# Nanobody mutations at the interface with a Sphingomonas protein

The target was the surface-adhesin protein E-like domain-containing protein from unclassified Sphingomonas.

Target sequence: MLMVAQDDNPWRKVATADTGAIWSVRANDLANEGEMNPVFWATADYSADRTVRVRSSKRRFAIDCAAATYQVLANIDYDPQGNVVDSTNEAANRYRHRPIAPETIGEELAKAACPTGKYGG

Starting nanobody, numbered sequentially along its chain: EVQLVESGGGLVQPGGSLRLSCTTSTSFFDLYSMGWYRQAPGKQRELVASIFRGGSTDYADSMKGRFTISRDNARNTVFLEMNNLTTEDTAVYYCNAIPDPVYFPDATYWGQGTQVTVSS

Predicted structure:
């Protein structure tokens, strides 16, 4: 079976920000559909975002679906050539353990990562 | 909402230099990407330079080597250092701020602008 080789860890689009950035989650990080505390990577592709010249970001999230909170564990920014141009960890993120706010990419990530209808619960 | 106040514009002779500043009202400045745009009379607003929340910079091709964008997160301020100015740089310069959409709803905030005039 070759599905693993073709879909090793595909990115699944979950949102487009108003600026045009396309957000995706790494599908295999979310393979346990009942997980109430998922930890996963997401990407932002800025190629259509005229306000930003960084090509992409990868961010690692931990979500507590029952409490409706999340934490950004890591952020890595890449230039168009794929070089790392910035990286930060949770110590630089003053929004650790933050409530999921409506109308944010954080909310779209929670909808994608938490069991159907199970964040805020 | 975020308020942005530009300063540092004025009249300068060709070949001169100016440093623009833009101070923001937010206490979460390090979660914002900042940019400088300009609009000359009769022209559309164009990007001059941007600086991402992580510090990565980008410049319009015509500005490379003459203009430098930087940020001071402790003072909630972004700067544009402009060197070797020509009459073609005459414009109103605007600062903008775009929050990290993971944390904040999508928005773009603009300042009122500061006039730069390059004239003999």
């Amino acid at each position: 079976m070759l599905m693993v080789a073709q879909d090793d860890n595909p990115w699944r689009k979950v949102a487009t920000a108003d600026t045009g950035a396309i957000w995706s989650v790494r599908a295999n990080d979310l393979a346990n559909e009942g997980e109430m505390n998922p930890v996963f990577w997401a990407t932002a592709d800025y190629s259509a975002d005229r306000t930003v010249r960084v090509r992409s970001s990868k961010r690692r999230f931990a979500i507590d679906c029952a409490a409706a909170t999340y934490q950004v564990l890591a952020n890595i920014d890449y230039d168009p050539q794929g070089n790392v141009v910035d990286s930060t960890n949770e110590a630089a993120n003053r929004y650790r353990h933050r409530p999921i706010a409506p109308e944010t990419i954080g909310e779209e990530l929670a909808k994608a990562a938490c069991p159907t209808g199970k964040y805020g619960g | 909402e975020v308020q942005l106040v530009e300063s540092g514009g004025g009249l300068v002779q060709p070949g001169g230099s100016l440093r623009l500043s833009c101070t923001t009202s937010t206490s979460f400045f390090d979660l914002y990407s900042m940019g400088w745009y300009r609009q000359a009379p009769g022209k559309q607003r164009e990007l001059v330079a941007s600086i991402f929340r992580g510090g990565s910079t980008d410049y319009a091709d015509s500005m490379k080597g003459r203009f430098t964008i930087s940020r001071d997160n402790a003072r909630n301020t972004v700067f544009l250092e402009m060197n070797n100015l020509t009459t073609e740089d005459t414009a109103v310069y605007y600062c903008n701020a775009i929050p990290d959409p993971v944390y904040f709803p999508d928005a773009t905030y603009w300042g009122q602008g500061t006039q730069v005039t390059v004239s003999s």

All structures and binding effects described here were predicted by computation, not measured.

## The binding loops and target R59

Design 1 changed S to W at position 27 and F to K at position 104. In CDR1, S27 had made a backbone hydrogen bond to target R94; in CDR3, F104 had grazed target T104. The predicted interaction suffered greatly. No reliable pose emerged, leaving the cause open.

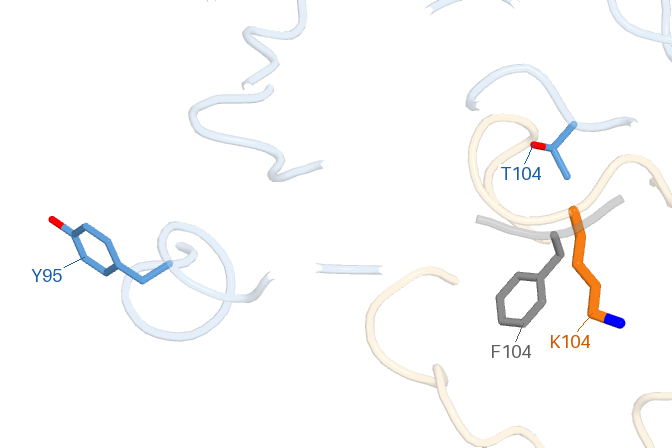
F to K at position 104 near target Y95 and T104, with the old side chain gray, the new one orange and target residues blue. Dashes in these pictures mark polar contacts in a single prediction; the discussion ignores those that don't recur across predictions.

Design 2 changed R to Y at position 53 and Y to M at position 103. Binder R53, in CDR2, had sat near target R59, and Y103 had rested against target Y70, Y95 and R98. With these mutations, the modelled binder held the target more firmly and became the working design.

Y53 packed against and hydrogen-bonded to target R59, while M103 met target P99. Binder L31, L47 and S56 gained contacts with target R98, R53 and D77, respectively, and CDR1 lost contacts with target R94 and Y95. Relieving repulsion between two arginines probably helped, although neither mutation was tested alone.

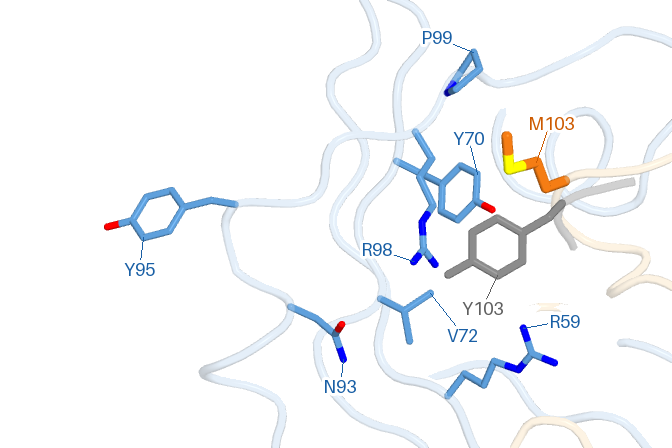
Y to M at position 103, with target Y70, Y95, R98 and P99.

## CDR2 and the surface around target R53 and D77

Design 3 changed G to N at position 54 and F to L at position 104. G54 had brushed target N75, D77 and D86, and F104 target T104. The variant was predicted to bind far worse. Its placement was uncertain, but position 54 may have needed glycine's small size or backbone freedom.

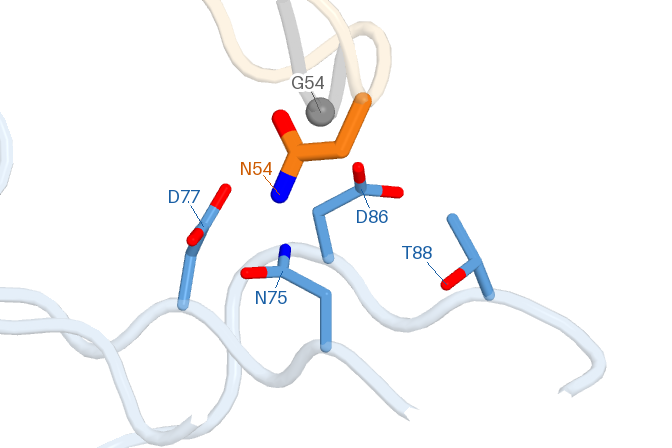
G to N at position 54, overlaid on the earlier pose near target N75, D77 and D86.

Design 4 changed F to Y at position 52, D to E at position 58 and Y to F at position 59. F52 had contacted target Y46, V52, V54 and D77; D58 had formed a salt bridge with target R53, which Y59 grazed. Carrying these mutations, the binder was expected to be weaker than the working design. E58 kept the bridge. Y52 hydrogen-bonded to the target R53 backbone but left target Y46 and D77, and F59 made no lasting contact. Reduced packing may have contributed.

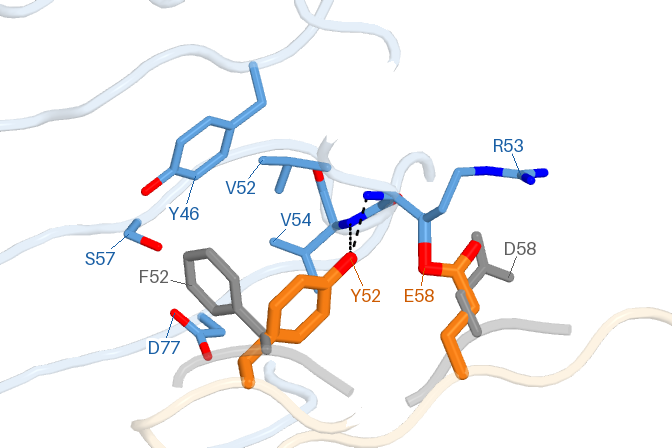
F to Y at position 52 and D to E at position 58, with target V52, R53 and V54.

## CDR3 at the target helix, and flanking contacts

Design 5 changed S to D at position 50 and P to I at position 101. S50 had skimmed target R53, while P101 had lain against target I105, in a helix, with a hydrogen bond joining their backbones. The computed interaction suffered severely, and no dependable pose formed. Losing proline's rigidity may have disturbed CDR3.

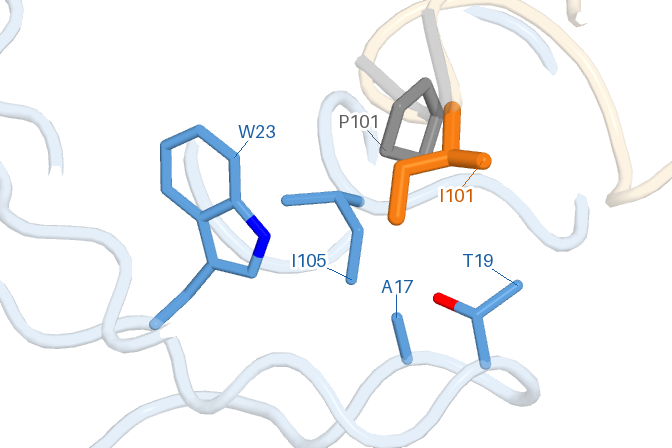
P to I at position 101, with target W23 and I105.

Design 6 changed Y to V at position 53, V to I at position 102 and M to F at position 103. Y53 had engaged target R59, and M103 target P99. V102 had nestled among target W23, F61 and Y70, its backbone hydrogen-bonded to target T104 and G106. The modelled binder held the target far less firmly. It could not be placed reliably, so crowding by the larger CDR3 residues remained a guess.

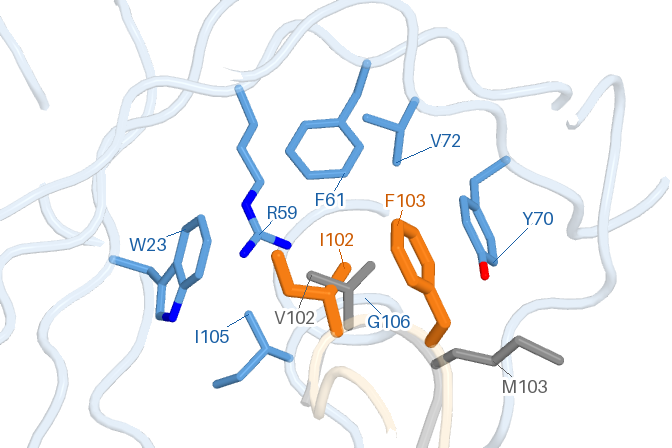
V to I at position 102 and M to F at position 103, with target W23, F61 and Y70.

Design 7 changed G to K at position 54, S to R at position 56 and D to Y at position 58. G54 and S56 had bordered target D77 and D86, with S56 hydrogen-bonding to the former, and D58 had paired with target R53. Predicted binding was far worse, with no trustworthy pose. Added bulk and a lost salt bridge may have outweighed any attraction to the target's aspartates.

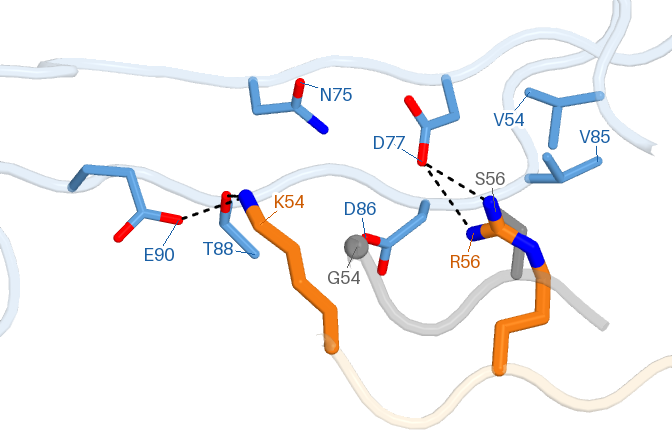
G to K at position 54 and S to R at position 56, with target D77 and D86.

Design 8 changed G to N at position 55 and I to V at position 98. G55 had lightly touched target D86, and I98 had leaned on target T51. This binder was expected to be about as strong as the working design and was not kept. N55 still only grazed the target and V98 lost steady contact, suggesting that neither contact contributed much.

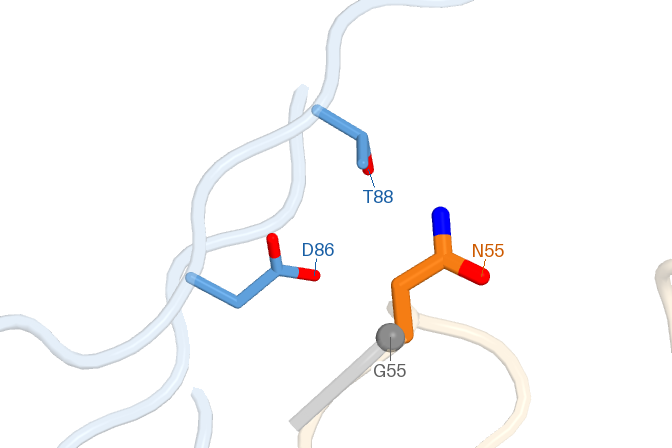
G to N at position 55, with target D86 and T88.

Design 9 changed L to V at position 31 and P to Y at position 105. L31 had rested on target R98, and P105 on target T104. The predicted interaction suffered badly. No clear pose was available to distinguish lost CDR1 packing from an altered CDR3 shape.

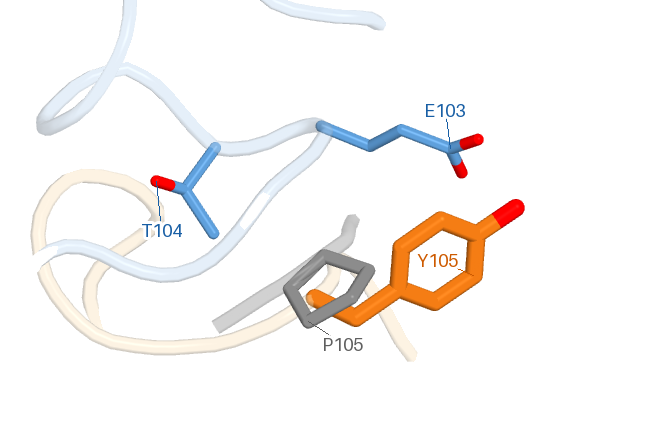
P to Y at position 105, with target E103 and T104.

Design 10 changed P to D at position 101 and D to E at position 106. P101 had gripped target I105; D106 had hydrogen-bonded to the backbone of target D18 despite their like charges. The modelled binder held the target much less firmly and had no settled pose. As in design 5, removing P101 was a plausible cause, here also putting charge beside a hydrophobic residue.

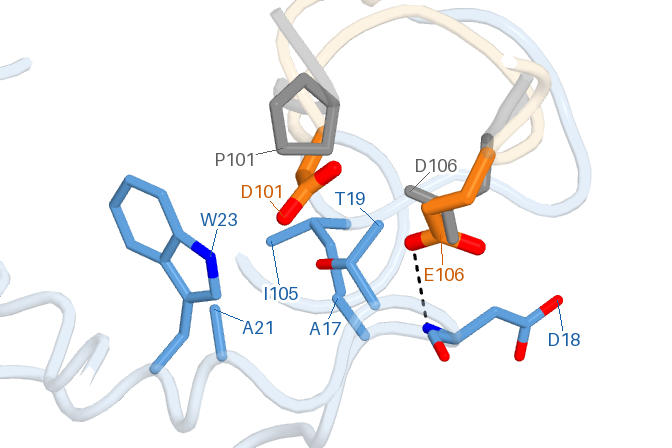
P to D at position 101 and D to E at position 106, with target D18 and I105.

Design 11 changed V to T at position 102 and D to K at position 106. V102 had occupied the target's aromatic pocket, and D106 had adjoined target D18. The variant was computed to bind far worse, and its placement was unreliable. Threonine resembles valine in shape, but burying its hydroxyl may have been costly; the lysine could also have contributed.

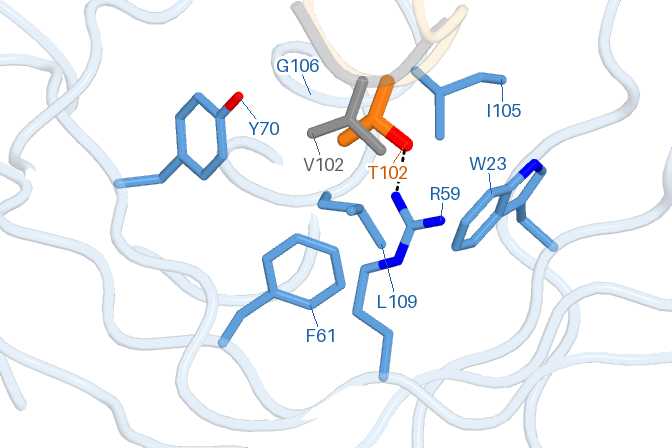
V to T at position 102, with target W23, F61 and Y70.

Design 12 changed G to I at position 55 and V to I at position 102. G55 had brushed target D86, and V102 had contacted target W23, F61 and Y70. Carrying both mutations, the binder was predicted to be weaker than the working design. I55 lay along target D86, S87 and T88, while I102 kept the pocket and reached target I105. However, hydrogen bonds from position 102 to target T104 and from Y53 to target R59 disappeared, suggesting that the extra bulk shifted the loops.

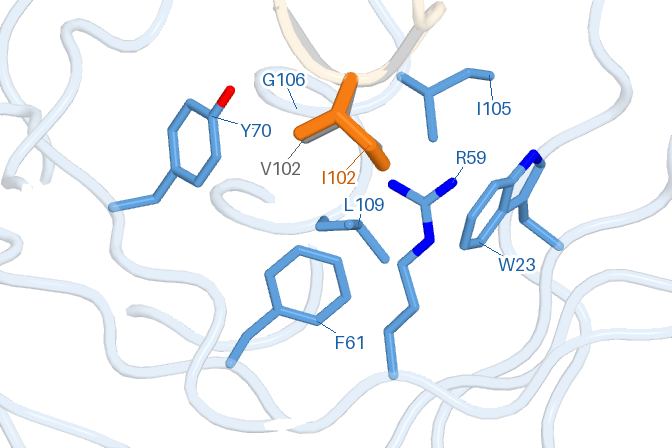
V to I at position 102, with target W23, F61, Y70 and I105.

## The charged patches at target D18, R53, R59 and D86

Design 13 changed S to Q at position 50, S to G at position 56 and D to S at position 106. S50 had grazed target R53, S56 had engaged target D77 and D86, and D106 had touched target D18. The predicted interaction benefited, and this became the working design.

Q50 hydrogen-bonded to the backbones of target T51 and R53, and the G56 backbone to target D86. S106 only skimmed target A17, D18 and T19. The new bonds and reduced repulsion together probably outweighed the losses, which included F52 packing against target V52 and D77 and the Y53 bond to target R59.

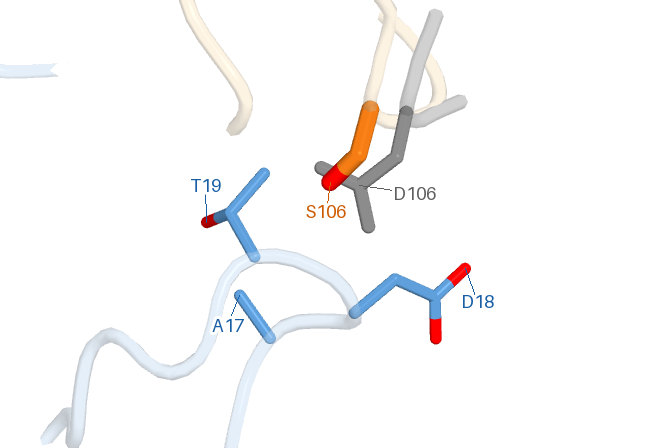
D to S at position 106, with target A17, D18 and T19.

Design 14 changed D to H at position 58 and D to G at position 100. These aspartates had formed salt bridges with target R53 and R59, respectively. The modelled binder held the target far less firmly. No convincing pose remained, plausibly because both arginines had lost their acidic partners.

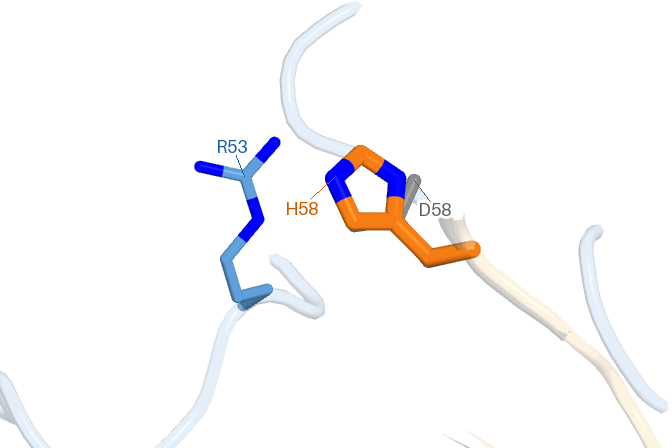
D to H at position 58, overlaid on the earlier pose beside target R53.

Design 15 changed Y to F at position 53 and P to E at position 105. Y53 had lightly contacted target R59 and D86, and P105 target E103 and T104. The variant was predicted to bind worse. F53 packed against target R59 and V102 reached target I105, but E105 pressed against target E103. Repulsion between the glutamates, or loss of proline's constraint, may have been responsible.

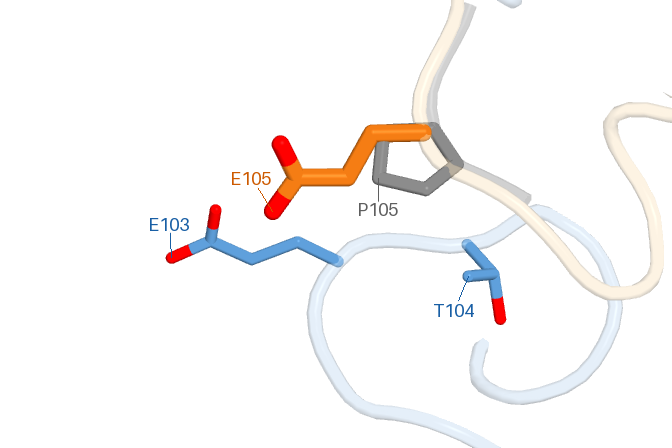
P to E at position 105, with target E103 and T104.

Design 16 changed Y to R at position 53, I to L at position 98 and F to L at position 104. Y53 had skimmed target R59 and D86, I98 had rested on target T51, and F104 had grazed target T104. This binder was expected to be far weaker than the working design. Both leucines made only glancing contact. V102 gained packing but lost its bond to target T104, and M103 moved from target P99 to V72. Binder R53 again faced target R59, consistent with the repulsion inferred in design 2.

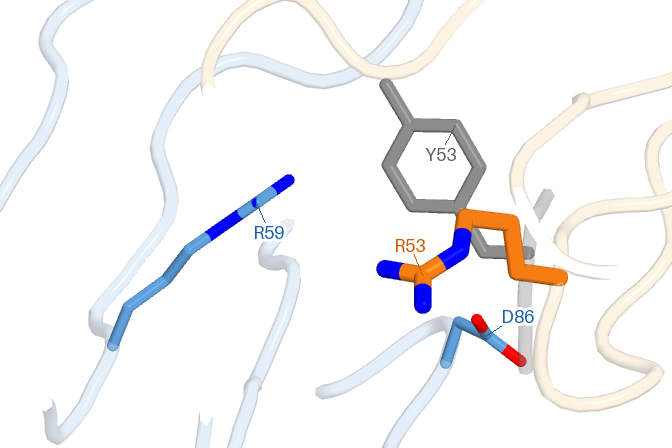
Y to R at position 53, with target R59 and D86.

Design 17 changed S to V at position 33 and D to E at position 58. S33, in CDR1, had made no stable target contact; D58 had formed its salt bridge with target R53. The computed interaction benefited, and both mutations entered the working design. V33 stayed off the target, while E58 packed against target R53 and V85, without the bridge and near the like-charged target D79. These contacts did not clearly explain the gain.

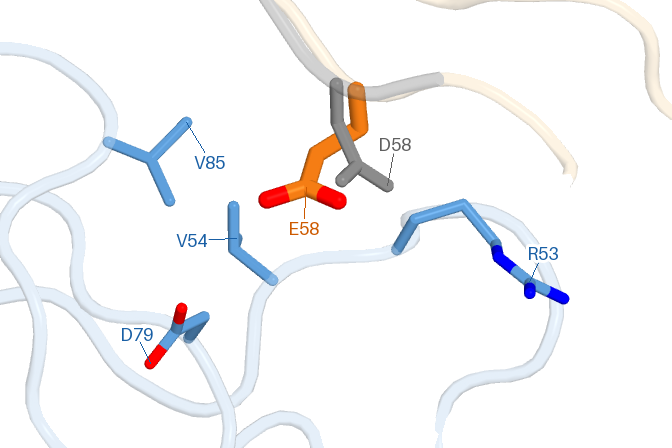
D to E at position 58, with target R53, D79 and V85.

Design 18 changed Y to L at position 32 and F to Y at position 52. Y32 had lacked a steady target partner, and F52 had covered target V54, V85 and D86. The modelled binder held the target about as firmly, so the working design stood. L32 stayed uninvolved, Y52 kept the packing and hydrogen-bonded to the target V54 backbone, and binder D61 gained a salt bridge with target R53. The added polar contacts may only have repaid the cost of displacing water.

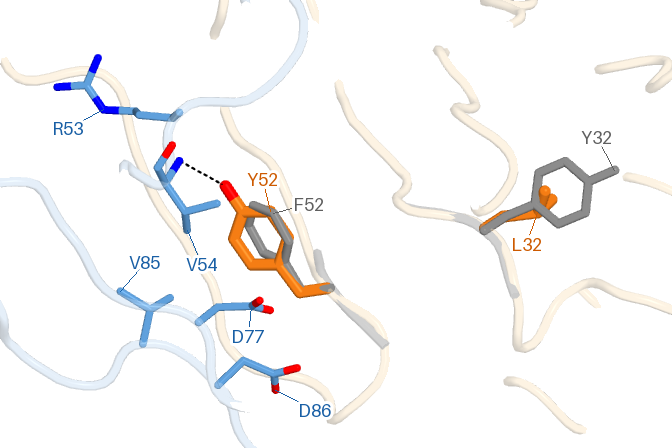
F to Y at position 52 and Y to L at position 32, with target V54, V85 and D86.

## The whole interface

Design 17 was the best overall, with predicted binding far better than the start. It carried V33, Q50, Y53, G56, E58, M103 and S106.

Final sequence: EVQLVESGGGLVQPGGSLRLSCTTSTSFFDLYVMGWYRQAPGKQRELVAQIFYGGGTEYADSMKGRFTISRDNARNTVFLEMNNLTTEDTAVYYCNAIPDPVMFPSATYWGQGTQVTVSS

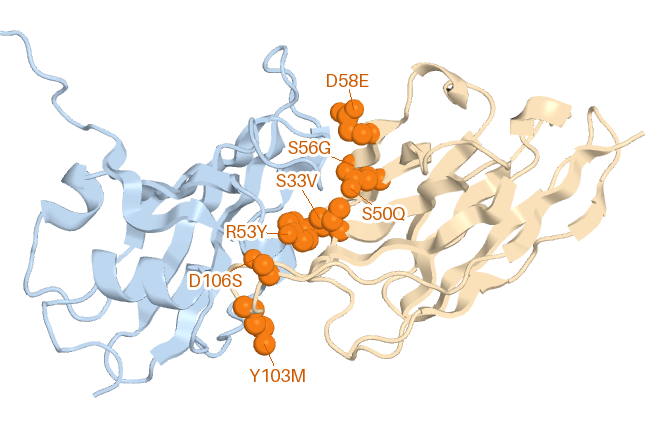
The final complex, with the target pale blue, the binder pale orange and side chains that differ from the start as orange spheres.

Because mutations always came in groups, preferences at single positions remained inferences. In CDR3, the predictions favored an acidic D100 facing target R59, a rigid P101 against target I105, and a compact, nonpolar V102 among target W23, F61 and Y70, secured by backbone hydrogen bonds to the helix. Flexible M103, proline at position 105 and small, neutral S106 completed that loop.

In CDR2, they favored Q50 reaching the target backbone, an aromatic ring at position 52, tyrosine at 53, glycines at 54 to 56 offering their backbones to target D86, and an acidic residue at 58 beside target R53. In CDR1, D30 paired with target R96 and R98, and L31 packed against the latter.

The predictions argued against positive charge at position 53, negative charge at 105, bulky residues in the glycine stretch, replacing P101, enlarging V102 or making it polar, and removing the acids at 58 and 100 together. Every design that replaced F104 also fared far worse, so even a residue with little target contact warranted caution.